The starting design is a 63-residue helical minibinder directed against a bacterial arsenate reductase.

Target sequence: MKMVIFYEKPGCATNTRQKALLRSAGCMILERNLLDHGMNRDELYSYLHDLSVSQWFNPNAPAITQGLIDPHAFSTSQALDALMREPILIRRPLMLIAGQKMCGFDQLKIEALLGQRLDARIDESCSSTSDHCA

Starting binder sequence: DQAAVRREQERLAIRGYAISERLTPAEEARLKEVLQRIAKTEPPDPELVAELDRLLREFEAAQ

A model of the two together, with the target as the first chain:
């Protein structure tokens, strides 16, 4: 029995499928609203620090798809400021799983941490035409 | 403070994972019941978090 803390965008179809995969692997999921997460900068950084700064950003966020924000143009500090100000910019999900904090649904890493295969691969991006996924 | 309750949930999740393979089936069932109640509770209930902490202390002491 493993508890996973899962920061999501409520209603996102991709996050819903990711949670279903984790539940099928025997995980108990504590859902958190990433758009209202309550973390401070250091807490947010603890989920992100293993990735390069540009990888912290949700490529589907409107400001990014519209070219208003360039994820490759940020220093660490500037990126954290932007992500704290606009949580929709944060790459989803943020997870505490098997004692590890991570950003994004890296299925191979998750399978290694859980010691089992998941049914199907799900990329991090929204894979449906749902209006709930940004 | 909801932020403090959330941080405590994270600490307890790490502790629960660390001991989970060493639990008897009965202990595992008790842990599962508490976790199911926590997962259904919004906003976080500090009494359930305290119950989880007490349960993990009991299990850790039994090791």
């Amino acid at each position: 029995m493993k508890m996973v803390i899962f920061y999501e965008k409520p209603g996102c179809a991709t996050n819903t499928r990711q949670k279903a995969l984790l539940r099928s692997a025997g995980c108990m999921i504590l859902e958190r609203n990433l758009l209202d997460h309550g973390m401070n900068r250091d807490e947010l950084y603890s989920y992100l620090h293993d990735l390069s700064v540009s990888q912290w950003f949700n490529p589907n966020a409107p400001a990014i798809t519209q070219g208003l924000i360039d994820p490759h143009a940020f220093s660490t500090s500037q990126a954290l400021d932007a992500l704290m100000r606009e949580p929709i910019l944060i790459r989803r999900p943020l997870m505490l799983i098997a004692g590890q904090k991570m950003c994004g649904f890296d299925q191979l890493k998750i399978e290694a941490l859980l010691g089992q295969r998941l049914d199907a691969r799900i990329d991090e991006s929204c894979s449906s035409t749902s209006d709930h996924c940004a | 403070d909801q932020a403090a309750v959330r941080r405590e949930q994270e600490r307890l999740a790490i502790r629960g994972y660390a001991i989970s393979e060493r639990l008897t089936p009965a202990e595992e069932a008790r842990l599962k019941e508490v976790l199911q109640r926590i997962a259904k509770t919004e906003p976080p209930d500090p009494e359930l978090v305290a119950e989880l902490d007490r349960l993990l202390r009991e299990f850790e002491a039994a090791q």

The structures described here are computed, and every gain or loss of binding is a prediction, not a measurement.

The binder lays its first two helices across the target's strands. On helix 1, Arg6 and Gln9 contact target Arg32, and Arg7 pairs with target Glu43. Binder Glu10 reaches target Tyr7, Tyr47 and Lys101, while Ile14 rests on target Leu96 and Tyr17 on target Lys2 and Ala98. Helix 2 covers target Met1, Met3, Met28 and Leu30. Each round edits the current lead, initially this design, and is judged against it.

## Round 1: Ala3Pro

Ala3Pro is predicted to boost binding and is carried forward. Both side chains only graze target Gly38, although binder Tyr17 gains packing on target Gly99. Proline may suit the first turn of helix 1, but the contacts offer little explanation.

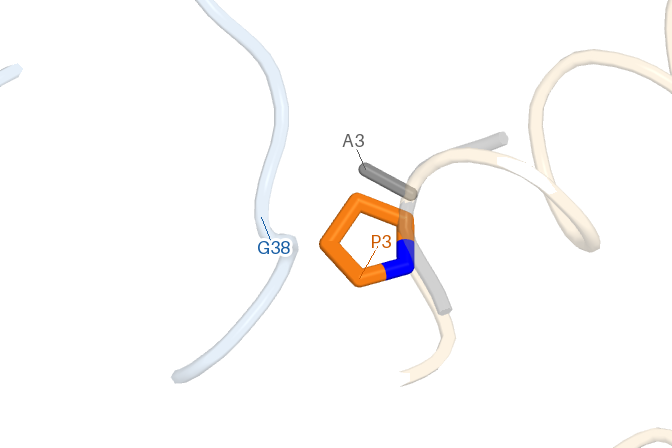
Ala3Pro beside target Gly38, with the old side chain in gray, the new one in orange and target residues in blue. Here and below, any dashes link polar atoms that lie close in one sampled model; the text counts only contacts that most of the models share.

## Round 2: Glu10Lys

Glu10Lys is computed to be strongly unfavorable. In the current lead, this helix 1 glutamate packs on target Ile5 and Leu96, hydrogen-bonds to Tyr7 and Tyr47, and forms salt bridges with Arg32 and Lys101. The variant cannot be placed reliably, plausibly because lysine brings positive charge to an already basic site.

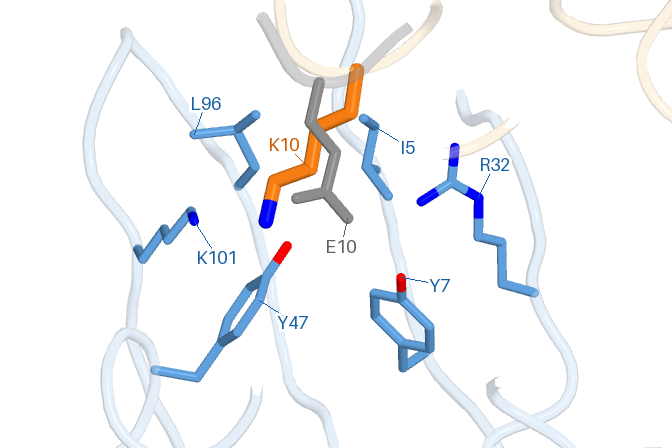
Glu10Lys laid onto the earlier pose, with target Tyr7, Arg32, Tyr47 and Lys101.

## Round 3: Lys32Leu

The calculation strongly disfavors Lys32Leu. On helix 2, leucine keeps lysine's packing on target Met1 and adds Met28. Elsewhere, binder Glu10 loses its salt bridge to target Arg32, and Arg6 loses a backbone hydrogen bond to the same residue. These distant losses may outweigh the local gain.

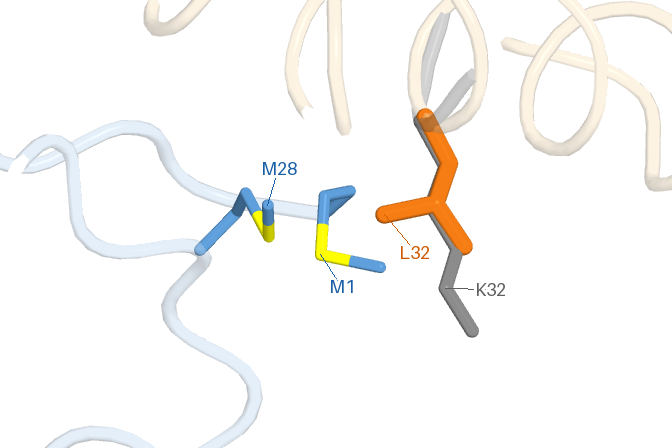
Lys32Leu with target Met1 and Met28, the old binder laid onto the new pose.

## Round 4: Glu10Phe

Glu10Phe is expected to hurt binding severely, and its position on the target is uncertain. A phenyl ring can replace neither glutamate's hydrogen bonds to the target tyrosines nor its salt bridges, and it may be too bulky for the site.

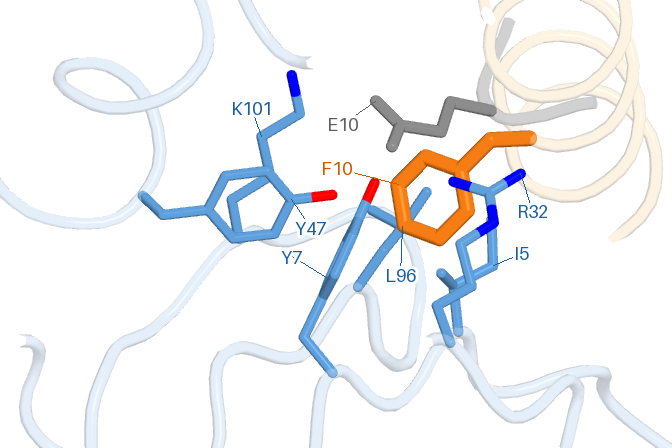
Glu10Phe laid onto the earlier pose, with target Ile5, Tyr7, Tyr47, Leu96 and Lys101.

## Round 5: Lys32Trp

Lys32Trp is predicted to be tolerated, with no clear gain, and is not kept. The side chain trades target Met1 for Met28, while binder Ile38 and Ala39 gain packing on target Leu30 and Met28, respectively. Lysine's charge therefore seems dispensable, though why tryptophan fares so much better than leucine is unclear.

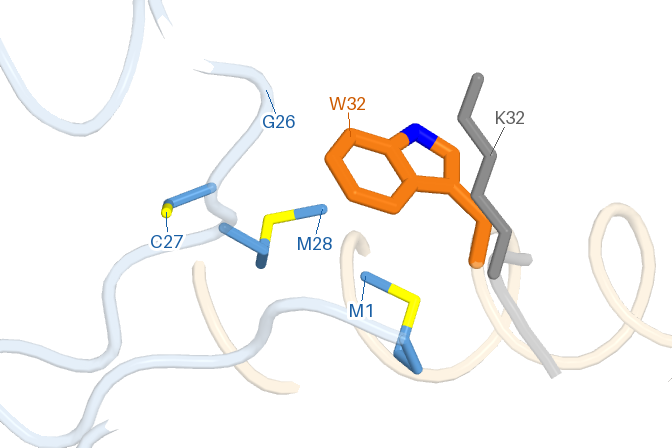
Lys32Trp with target Met1, Gly26, Cys27 and Met28.

## Round 6: Glu10Val

Glu10Val is predicted to diminish binding sharply. Valine packs on target Ile5 and Arg32 but makes none of glutamate's polar contacts. The binder shifts, and its Arg7 loses the salt bridge to target Glu43, suggesting that Glu10 helps set the position of helix 1.

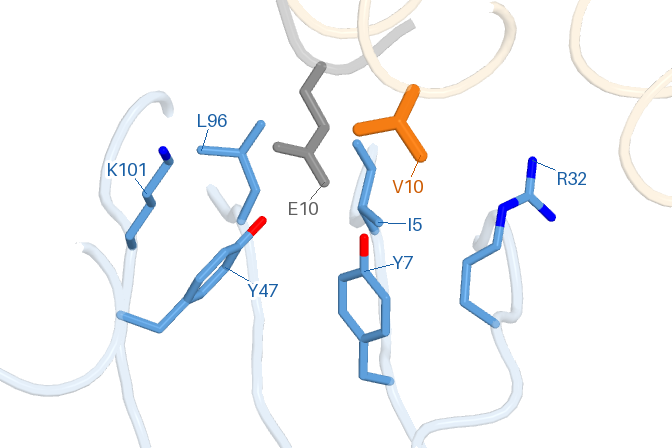
Glu10Val with target Ile5, Tyr7, Arg32, Tyr47 and Lys101.

## Round 7: Gln9Leu

Gln9Leu is computed to be favorable and joins the current lead. This helix 1 position gives up a hydrogen bond to target Arg32 but still packs on target Leu30, now with a fully nonpolar side chain. The pose shifts, and binder Arg6 leaves the like-charged Arg32 to pair with target Glu43, pack on Met39 and hydrogen-bond to the Gly38 backbone. That better charge match may account for part of the gain.

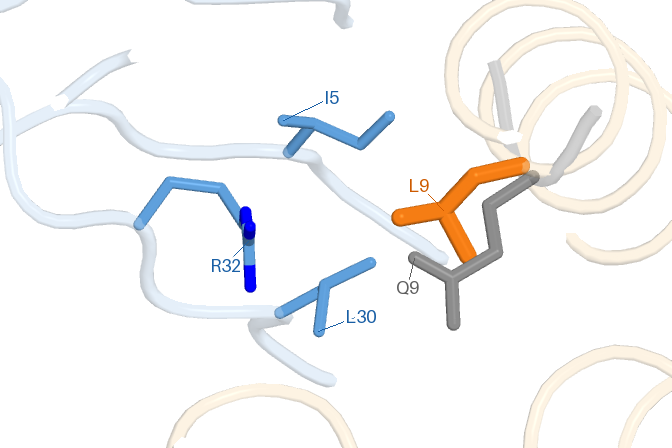
Gln9Leu with target Ile5, Leu30 and Arg32.

## Round 8: Ile14Phe + Glu42Asn

Ile14Phe + Glu42Asn is predicted to be advantageous, and both edits are retained. On helix 1, Phe14 lies on target Ala98 and Gly99, whereas isoleucine touched Leu96. Such small residues plausibly leave room for a flat ring. In the loop after helix 2, Glu42 paired with target Arg32 and packed on His37 and Gly38; Asn42 instead hydrogen-bonds to the side chain and backbone of target Asp36.

Binder Gly16 and Tyr17 also gain backbone hydrogen bonds with target Met1, and Tyr17 bonds to the Met3 backbone. Neither edit can be credited alone.

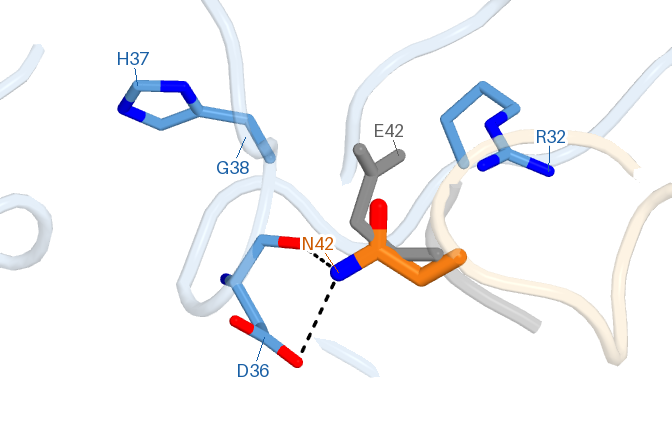
Glu42Asn with target Arg32, Asp36, His37 and Gly38.

## Round 9: Arg6Met + Glu10Ala

Arg6Met + Glu10Ala is expected to hurt binding. The salt bridges to target Glu43 and Lys101 disappear, as do the hydrogen bonds to Gly38 and Tyr47, and both new side chains merely brush the target. The contacts do not explain why the penalty is milder than for the earlier Glu10 edits.

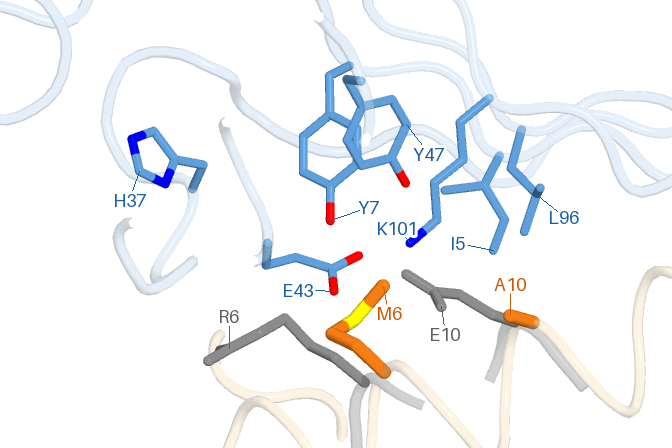
Arg6Met + Glu10Ala with target Ile5, Tyr7, Glu43, Tyr47 and Lys101.

## Round 10: Arg6Met + Ile38Leu

Arg6Met + Ile38Leu is predicted to be highly damaging. Methionine again lacks arginine's polar contacts. On helix 2, Ile38 packed on target Leu30 and made a backbone hydrogen bond to target Arg32, whereas leucine hardly reaches either. Binder Gly16 and Tyr17 also lose their bonds to target Met1. Either edit could be responsible.

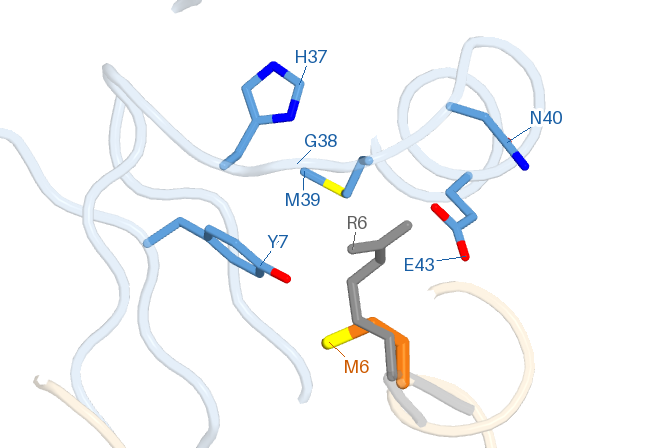
Arg6Met with target Tyr7, Gly38, Met39 and Glu43.

## Round 11: Arg6Tyr + Leu31Ser

Arg6Tyr + Leu31Ser is strongly disfavored by the calculation. Tyr6 rests on target Gly38 but cannot form the salt bridge to Glu43. On helix 2, Ser31 keeps leucine's contacts with target Met1 and Met28 but loses Met3. A small polar residue probably suits this methionine patch poorly, although its effect is not isolated.

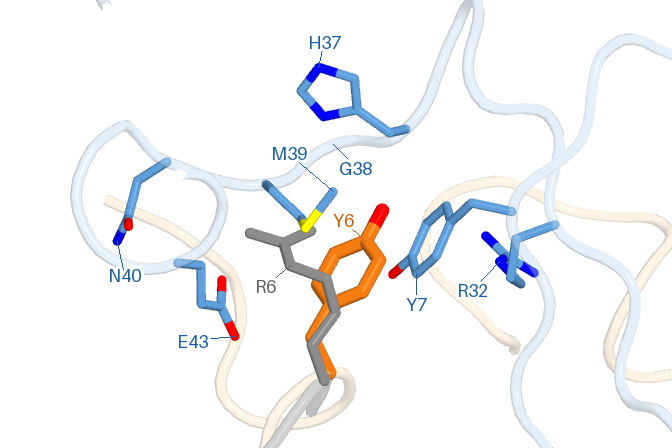
Arg6Tyr with target Gly38, Met39 and Glu43.

## Round 12: Ser20Gln

Ser20Gln is computed to be roughly neutral and is not adopted. Serine, in the loop after helix 1, has no consistent target contact, and glutamine only skims target Met1. The position appears peripheral.

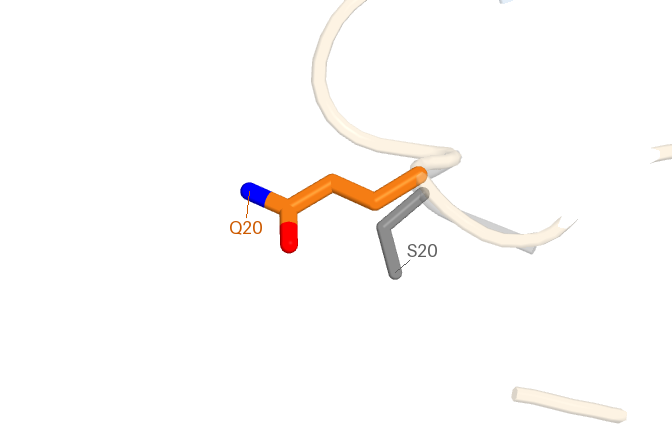
Ser20Gln, with no target residue close enough to be drawn.

## Round 13: Leu9Glu + Phe14Ile

Leu9Glu + Phe14Ile is predicted to diminish binding. Glu9 still packs on target Leu30 and adds a salt bridge to target Arg32, while Ile14 keeps target Gly99 but exchanges Ala98 for Leu96. Binder Gly16 and Tyr17 lose their bonds to the target's N-terminal backbone. The new ion pair evidently does not compensate for the pair's other effects.

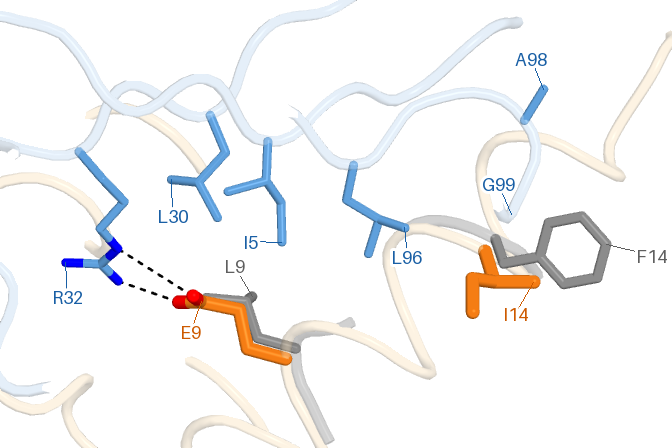
Leu9Glu + Phe14Ile with target Leu30, Arg32, Leu96, Ala98 and Gly99.

## Round 14: Leu52Tyr

Leu52Tyr is computed to be unfavorable. From helix 3, tyrosine packs on target Met3, which leucine only grazed. However, binder Glu10 loses its hydrogen bond to target Tyr47, Phe14 leaves target Ala98, and Tyr17 loses its bond to the Met3 backbone. The larger ring may unsettle helix 1.

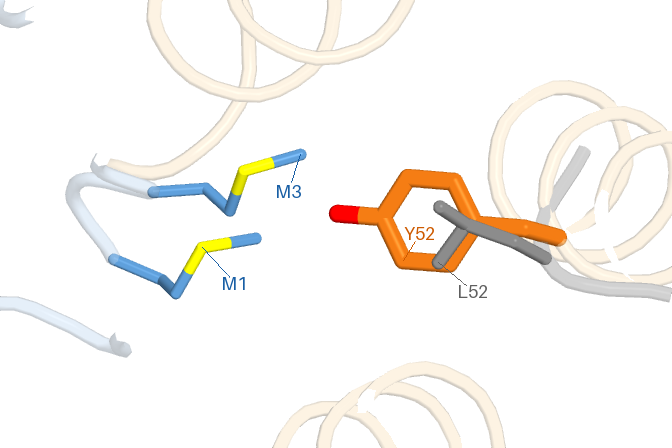
Leu52Tyr with target Met1 and Met3.

## Round 15: Glu10Leu

Glu10Leu is predicted to be severely damaging. Leucine preserves packing on target Leu96 but forfeits the Tyr47 hydrogen bond and the Lys101 salt bridge. Binder Gly16 and Tyr17 also lose their bonds to target Met1. As with valine, nonpolar contact seems a poor substitute for the carboxylate.

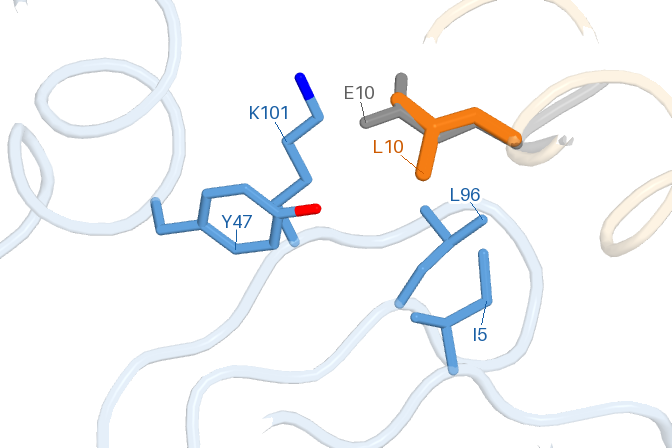
Glu10Leu with target Ile5, Tyr47, Leu96 and Lys101.

## Round 16: Arg6Leu

The calculation disfavors Arg6Leu. Leucine retains packing on target Met39 but loses the Glu43 salt bridge and the hydrogen bond to the Gly38 backbone. As a single edit, it gives the clearest indication that arginine's charged tip contributes.

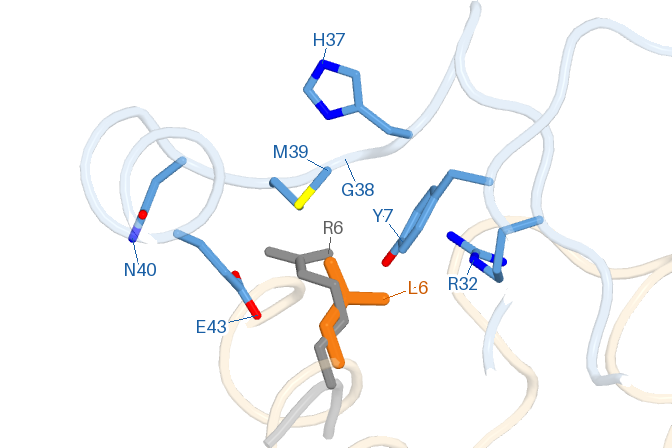
Arg6Leu with target Gly38, Met39 and Glu43.

## Round 17: Arg6Met + Phe14Ile

Arg6Met + Phe14Ile is expected to hurt binding greatly. Met6 makes only glancing contact with target Tyr7 and Glu43, and Ile14 with target Leu96 and Gly99. The bonds from binder Gly16 and Tyr17 to the target's N-terminal backbone vanish, as in round 13. This hints that Phe14 supports them, although other edits also break them.

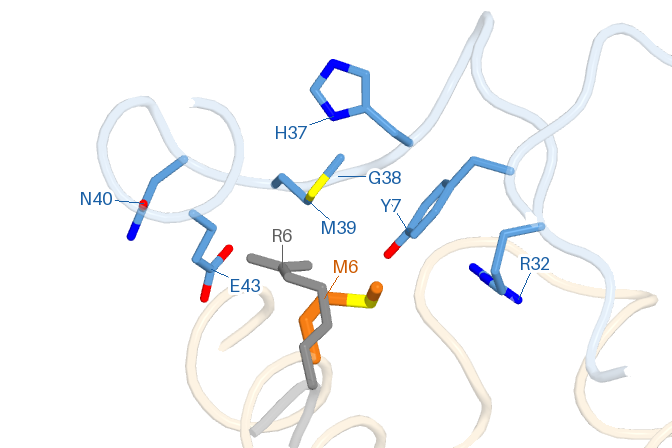
Arg6Met with target Tyr7, Gly38, Met39 and Glu43.

## Round 18: Gly16Val

Gly16Val is computed to be highly unfavorable. Valine, late in helix 1, packs on target Met3, but the backbone hydrogen bonds from positions 16 and 17 to target Met1 are lost. Binder Ala13 and Phe14 also lose packing on target Ile5 and Ala98, respectively. A branched side chain probably prevents the close approach that glycine allows.

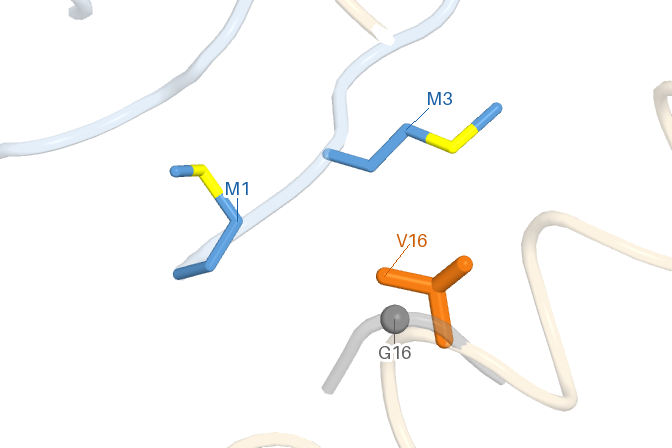
Gly16Val with target Met1 and Met3.

## The resulting design

The best design is the one from round 8, carrying Ala3Pro + Gln9Leu + Ile14Phe + Glu42Asn. It is predicted to bind far better than the starting design, and its interface is modelled with confidence.

Final binder sequence: DQPAVRRELERLAFRGYAISERLTPAEEARLKEVLQRIAKTNPPDPELVAELDRLLREFEAAQ

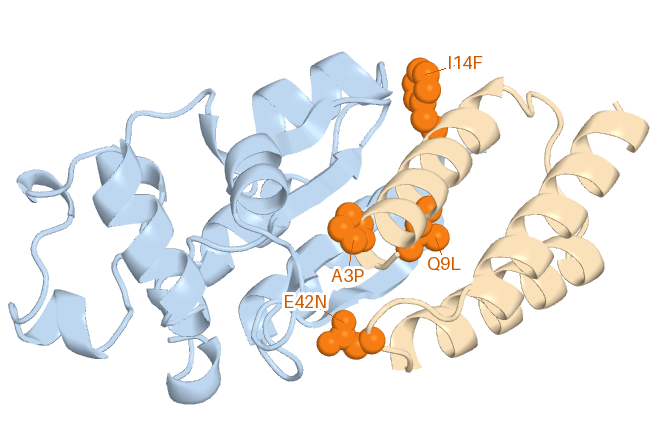
The final complex, with the target in pale blue, the binder in pale orange and side chains that differ from the start as orange spheres.

The predictions favor a binder with two charged anchors on helix 1: Glu10 facing target Tyr47 and Lys101, and Arg6 facing target Glu43 and the Gly38 backbone. They also favor Leu9 against target Leu30, proline at position 3, and glycine at position 16, where the binder's backbone meets target Met1 and Tyr17 packs alongside. Phe14 over target Ala98 and Gly99 and Asn42 beside target Asp36 are favored as a pair. Nonpolar Leu31 and Ile38 cover the target's methionine patch and Leu30, respectively, though neither was edited alone.

The calculations argue against basic or nonpolar residues at position 10, uncharged replacements for Arg6, valine at 16, leucine at 32 and tyrosine at 52. Added local packing is not favored when it costs hydrogen bonds or salt bridges elsewhere in the interface.